Designing a minibinder against a HIT family hydrolase

The target was a HIT family diadenosine tetraphosphate hydrolase from Chromatiaceae.

Target sequence: MTGFELHPRLAADTHRLAESPDSLLLLMNNALLPWFILVPKTRELELHRLESGMRQRVRDAMDAVAGFLEAEFRPDKLNIATIGNLVPQLHIHMIGRFRHDFCWPNPAWGRPERQVYEAREVARIRAGVRVLPGYAVAI

Starting minibinder sequence: VSDESPAADQARRRELAARIEARLDEAEAQSGSSPFRIVWLEVLLRRLRNGDADAIESAERQLR

Folding the sequences together gives this model.
């Protein structure tokens, strides 16, 4: 997509895992939770404003990532949200949650607890997302 | 206030770390193991060895 740039704060806080014609898939750099971010390649700031074909393809990507999270981590819940108060670029958090995770039952957003990934761990996760339809492993 | 000694906590962490390491070895040896399972076991092992809060409970749940 010509003209699409990932917001610098998103880029700094994440690892790029994969890319499709319509979206980027990022990994939040906090290993305490399986925390993925789907970034539609758009200048629109809200999901409902996406062109209808793209909105459907983004919905399909969300379903695929959600199914992937369930299959790979067997979380007690998924937390899925768009927030955007600091980074207005449209991005969709998709987090696997566990009753024993560090902040259950509270949302993970805004928490100070961190465990960064090591490079080899990111590489394993990047290789593992190859199962997602329509994505190429990130460049 | 907990009466558990630091030595008891360290012993429990070593026991859990050994069990998590065994699961990691099995997963790495098994063809087709999910790379996500490998990463989460590696992260949990690091957290146990570093003394992170909640790592004991996380490991106990992982091992059930």
């Amino acid at each position: 997509m010509t003209g699409f740039e990932l917001h610098p704060r998103l880029a700094a806080d994440t690892h790029r895992l994969a890319e499709s014609p319509d979206s980027l898939l990022l990994l939040m750099n906090n290993a305490l939770l399986p925390w993925f971010i789907l970034v539609p390649k758009t200048r629109e700031l809200e999901l409902h404003r996406l062109e209808s074909g793209m909105r459907q393809r983004v919905r399909d990507a969300m379903d695929a990532v959600a199914g992937f999270l369930e299959a790979e981590f067997r979380p007690d819940k998924l937390n899925i949200a768009t927030i955007g108060n600091l980074v207005p670029q449209l991005h969709i958090h998709m987090i696997g949650r566990f009753r024993h995770d560090f902040c259950w039952p509270n949302p993970a957003w805004g928490r100070p607890e961190r465990q960064v990934y090591e490079a080899r761990e990111v590489a394993r996760i990047r290789a593992g997302v190859r199962v997602l339809p329509g994505y190429a492993v990130a460049i | 206030v907990s009466d558990e000694s630091p030595a008891a906590d360290q012993a429990r962490r070593r026991e859990l770390a050994a069990r998590i390491e065994a699961r990691l070895d099995e997963a790495e040896a098994q063809s087709g193991s999910s790379p996500f399972r490998i990463v989460w076991l590696e992260v949990l092992l690091r957290r146990l060895r570093n003394g992170d809060a909640d790592a004991i409970e996380s490991a106990e749940r992982q091992l059930r």

Nobody measured binding here, and every structure and outcome was a computed prediction.

The first variant combined p.Phe36Leu, p.Glu42Ser and p.Arg47Asp, and its predicted binding was far weaker than the starting design's. In the binder's second helix, Phe36 had nestled among target Phe68, Glu72, Phe73, Ile125, Gly128 and Val129. Binder Glu42 had formed salt bridges with target Arg120 and Arg124, and binder Arg47 had rested on target Leu32. Leucine may have underfilled that largely hydrophobic pocket, but no reliable pose emerged to show it. The starting sequence remained the working design.

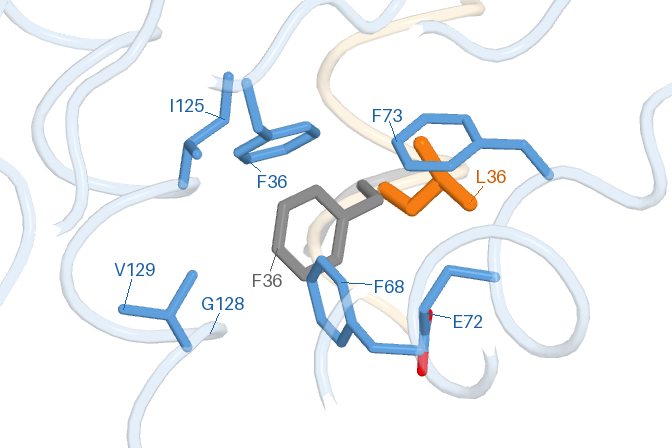
The p.Phe36Leu replacement laid onto the earlier pose, with the old side chain gray, the new one orange and target residues, including Phe68, Phe73 and Ile125, blue. Dashes in these pictures mark polar contacts in a single prediction; only those that persist from model to model count as bonds in the text.

Next came p.Ile38Leu with p.Asp52Met, which underperformed in silico and was dropped. Binder Ile38 had leaned on target Arg124, while Asp52, in a binder loop, had only grazed target Gln115. Either the altered branching or the lost charge could have mattered, but the new contacts were too uncertain to say.

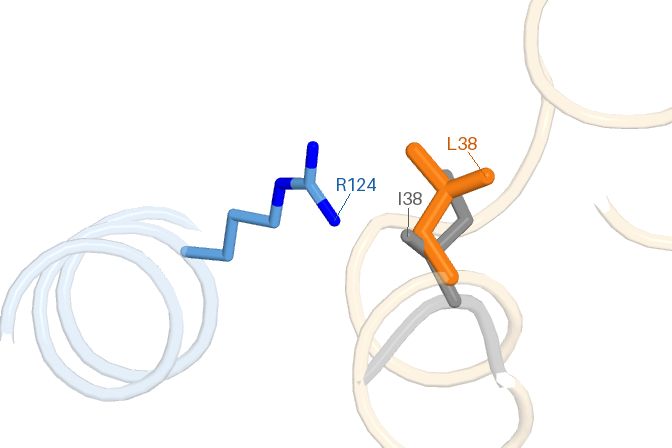
The p.Ile38Leu replacement beside target Arg124.

On its own, p.Ser34Arg was predicted to destabilize the complex. This serine, in the loop just before the binder's second helix, had hydrogen-bonded to target Glu72. Arginine might seem a natural partner for glutamate, yet the model could not place the variant reliably. The spot probably suited a short polar side chain, and serine stayed.

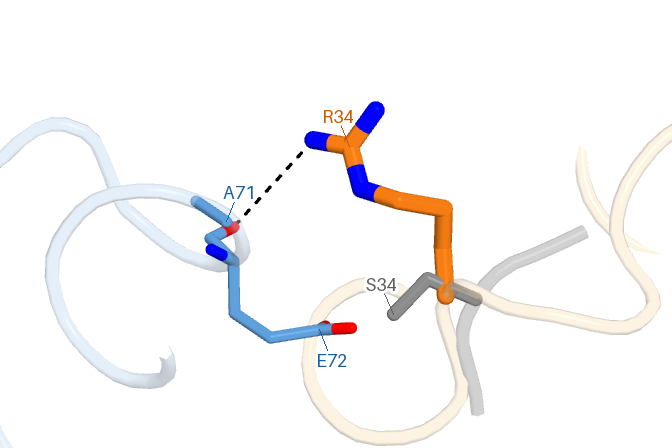
The p.Ser34Arg replacement near target Ala71 and Glu72.

Pairing p.Phe36Leu with p.Arg46Lys made the design far less likely to bind, by the model. Binder Arg46 had lain against target Glu118 and formed salt bridges with it and target Glu121. Lysine kept the charge but lacked arginine's broad hydrogen-bonding tip, while leucine again removed the ring from the pocket. With no dependable pose, the pair was set aside without either change being singled out.

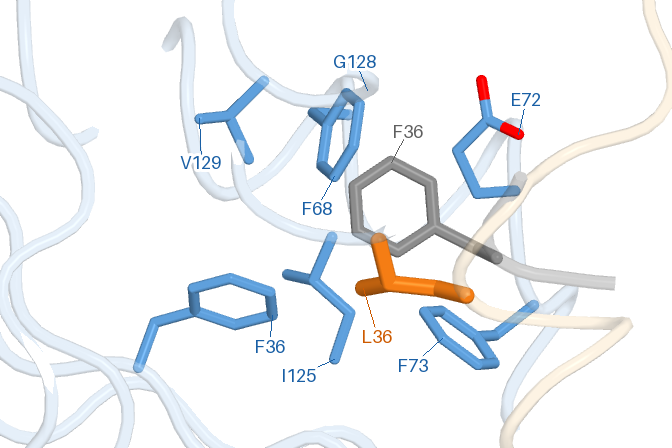
The p.Phe36Leu replacement among target Phe68, Phe73, Ile125 and Val129.

With p.Phe36Ile, p.Glu42Asn and p.Glu57Asp, predicted binding was weaker, and none was kept. They removed the binder's pocket-filling ring and the charge facing target Arg120 and Arg124, and shortened a third-helix side chain that had touched target His100. The new arrangement was uncertain. Every variant lacking binder Phe36 had lost ground, which suggested that the ring mattered, although it was never changed alone.

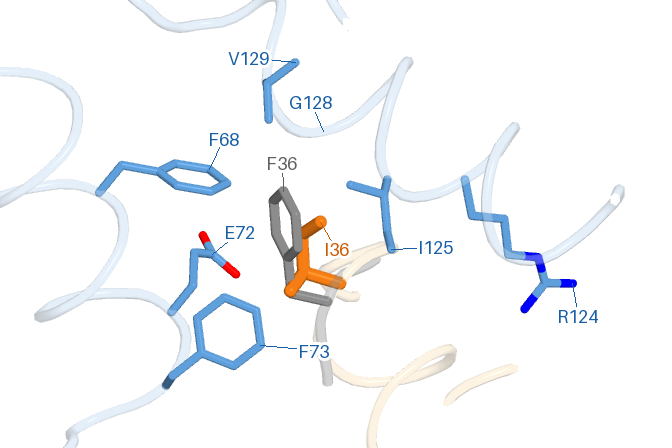
The p.Phe36Ile replacement among target Phe68, Phe73, Ile125 and Val129.

The combination of p.Glu42Tyr and p.Arg46Ile underperformed badly in silico and was discarded. It removed two binder charges that had paired with target Arg120, Arg124, Glu118 and Glu121. No convincing pose remained, and bulky uncharged side chains plausibly matched this charged surface poorly.

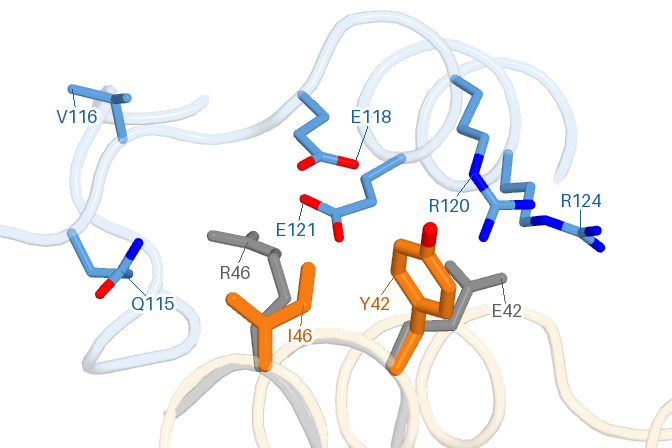
The p.Glu42Tyr and p.Arg46Ile replacements laid onto the earlier pose, near target Glu118, Arg120, Glu121 and Arg124.

Together, p.Ile38Glu, p.Val43Phe and p.Arg61Tyr were predicted to destabilize the complex severely. Binder Ile38 had lain along target Arg124, and binder Val43 against target Ala31. Binder Arg61 had paired with target Asp76 and touched target His100. Lost packing, crowding by phenylalanine or a broken salt bridge could each have contributed, but the variant could not be positioned with confidence. The working design stood.

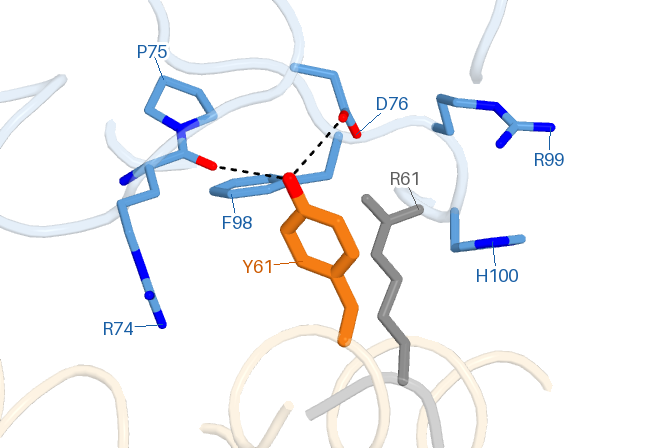
The p.Arg61Tyr replacement near target Asp76, Phe98 and His100.

A variant carrying p.Ser33Ala, p.Asp54Tyr and p.Arg61Lys left predicted binding about the same. Binder position 33 made no lasting contact either way. In the third helix, tyrosine settled against target Phe102, which aspartate had only brushed, and lysine preserved arginine's contacts with target Asp76 and His100. The added packing brought no net benefit, and the variant was not adopted.

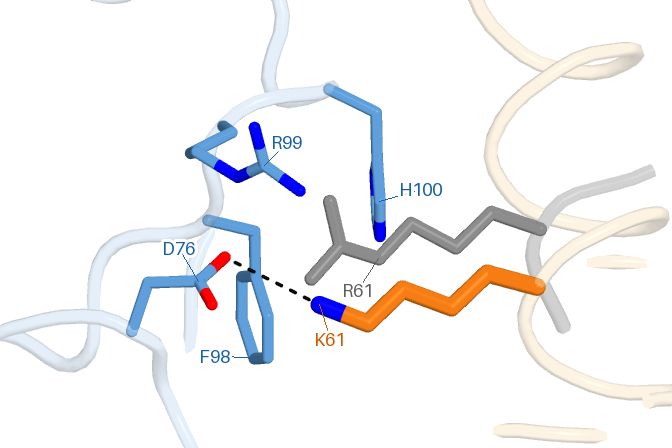
The p.Arg61Lys replacement near target Asp76 and His100.

After p.Ile38Leu, p.Arg46Lys and p.Glu57Gln, the model judged the design less likely to bind. The original side chains had met target Arg124, the Glu118 and Glu121 pair, and His100, respectively. Each replacement looked conservative, yet together they left the pose unresolved, perhaps because shape mattered as well as chemical class. All were left behind.

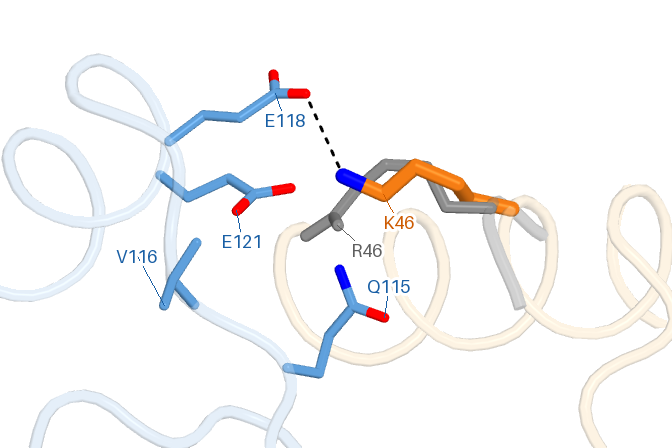
The p.Arg46Lys replacement near target Glu118 and Glu121.

The single replacement p.Asp54His was predicted to stabilize the complex. Where the binder's aspartate had scarcely reached target Phe102, histidine lay against it. A mostly neutral ring plausibly made a better neighbor for phenylalanine than a carboxylate did. Tyrosine had made that contact without a gain, though alongside other changes, so a ring alone might not suffice. This variant became the working design.

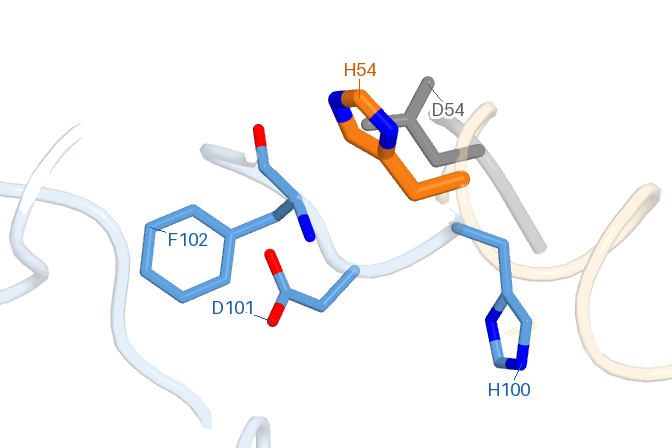
The p.Asp54His replacement beside target His100, Asp101 and Phe102.

On that background, p.Glu42Ser with p.Glu57Lys outperformed the working design in silico, and both were carried forward. By then, binder Glu42 no longer showed its salt bridges but still sat near the like charge of target Glu121, to which serine now hydrogen-bonded. Binder Lys57 made only glancing contact with target His100, and binder Ser58 took up the packing there. Trading repulsion for a hydrogen bond was an appealing explanation, but the serine was never tested alone, and it had not rescued the first variant.

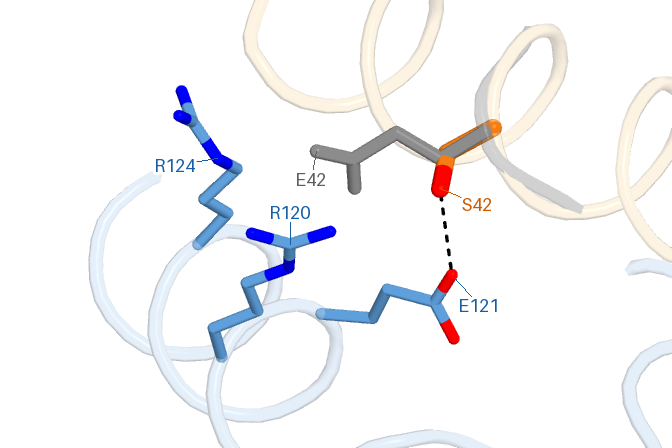
The p.Glu42Ser replacement near target Arg120, Glu121 and Arg124.

Introducing p.Arg46Asn and p.Arg47His made predicted binding far weaker. In the working design, Arg46 had hydrogen-bonded to the backbone of target Val116 besides pairing with target Glu118 and Glu121. Binder Arg47 had stretched across target Leu32 and Gln115. The shorter side chains probably lacked the necessary reach and charge, although no trustworthy pose confirmed this. Both arginines stayed.

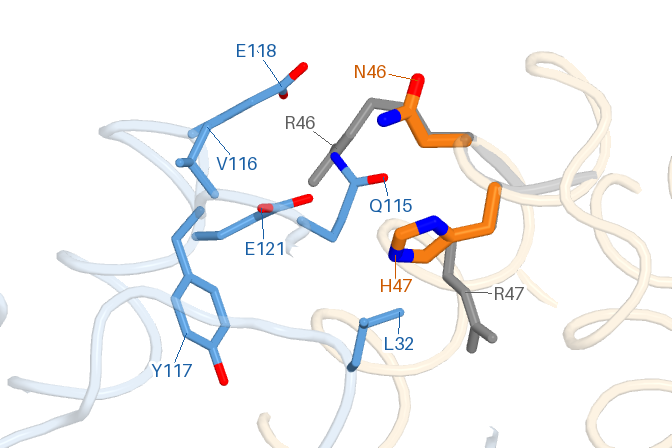
The p.Arg46Asn and p.Arg47His replacements laid onto the earlier pose, near target Leu32, Val116, Glu118 and Glu121.

With p.Ala18Pro, p.Arg61Lys and p.Gln62Asp, the design was more likely to bind, by the model, and all three entered the working design. Binder positions 18 and 62 had no persistent target contact before or after. Binder Lys61 still touched target His100 but lacked arginine's salt bridge to target Asp76, and binder Ser58 lost its packing against that histidine. The contacts did not explain the gain, and proline within a helix, as at position 18, would ordinarily be a risk.

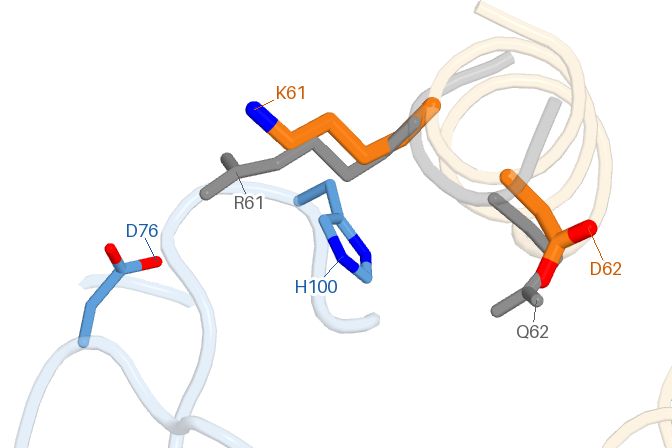
The p.Arg61Lys and p.Gln62Asp replacements with target Asp76 and His100.

Tested alone, p.Val43Asn underperformed in silico. The binder's valine had contacted target Ala31 and Tyr117, whereas asparagine kept only Ala31. A new contact between binder Trp40 and target Phe98 did not make up the difference. A polar amide seemed ill suited to this hydrophobic patch, and valine was retained.

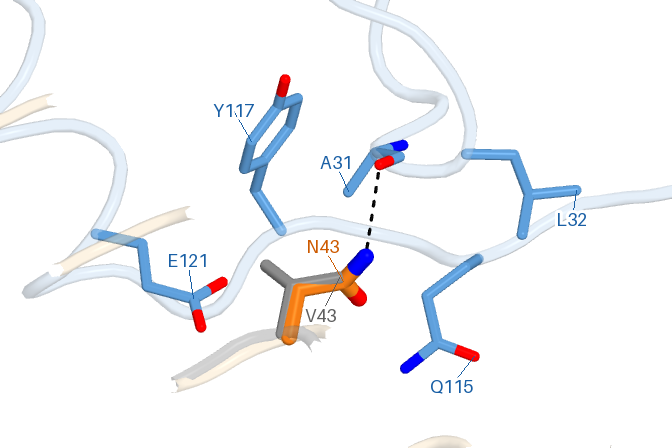
The p.Val43Asn replacement near target Ala31 and Tyr117.

The replacement p.Gln10Arg made no appreciable difference to predicted binding and was not kept. Neither side chain at this site in the binder's first helix engaged the target consistently, so the added charge presumably had no partner there.

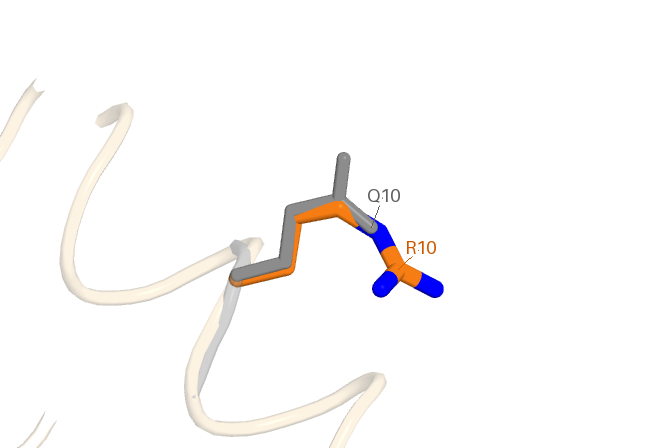
The p.Gln10Arg replacement, with no target residue close enough to draw.

Combining p.Asp25Asn and p.Ser33Ala was predicted neither to stabilize nor to destabilize the complex noticeably. These positions, in the binder's first helix and the following loop, held no steady contact with the target in either form. The working design was left as it was.

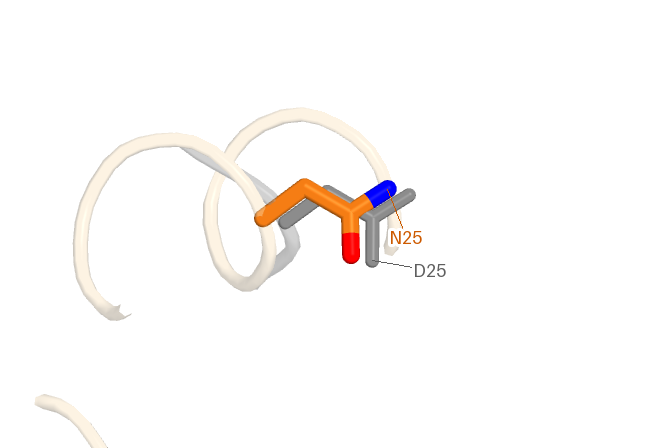
The p.Asp25Asn replacement, with no target residue near enough to show.

The best design overall therefore carried p.Ala18Pro, p.Glu42Ser, p.Asp54His, p.Glu57Lys, p.Arg61Lys and p.Gln62Asp. It far outperformed the starting design in silico, and its interface was modelled with confidence.

Final sequence: VSDESPAADQARRRELAPRIEARLDEAEAQSGSSPFRIVWLSVLLRRLRNGDAHAIKSAEKDLR

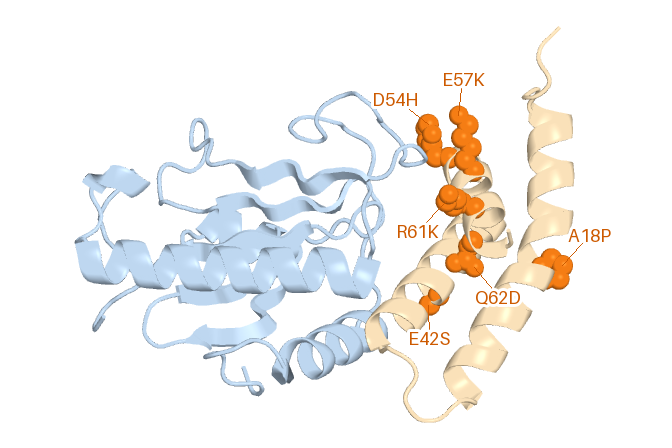
The whole final complex, with the target pale blue, the binder pale orange and side chains that differ from the start as orange spheres.

The predictions favored a binder whose second helix carried the interface. That meant an aromatic Phe36 in the pocket lined by target Phe68, Phe73, Ile125 and Val129, and a small hydrophobic residue at binder position 43, against target Ala31 and Tyr117. They also favored long, positive arginines at binder positions 46 and 47, the former facing target Glu118 and Glu121, and isoleucine at binder position 38. The evidence for positions 36, 38, 46 and 47 came only from combined replacements. Binder Pro35, Val39 and Trp40 added packing, and binder Glu28 paired with target Arg124, but these were never varied.

Around that core, the model preferred binder Ser34 beside target Glu72 and binder His54 against target Phe102. With less certain individual credit, it favored a small neutral hydrogen-bonding residue at binder position 42, facing target Glu121. In the final structure, target His100 also hydrogen-bonded to binder Ser58 and touched binder Lys61. The predictions argued against shrinking the aromatic anchor, shortening the two arginines, or giving the binder arginine at position 34 or a polar amide at position 43, and variants confined to positions without target contacts offered little.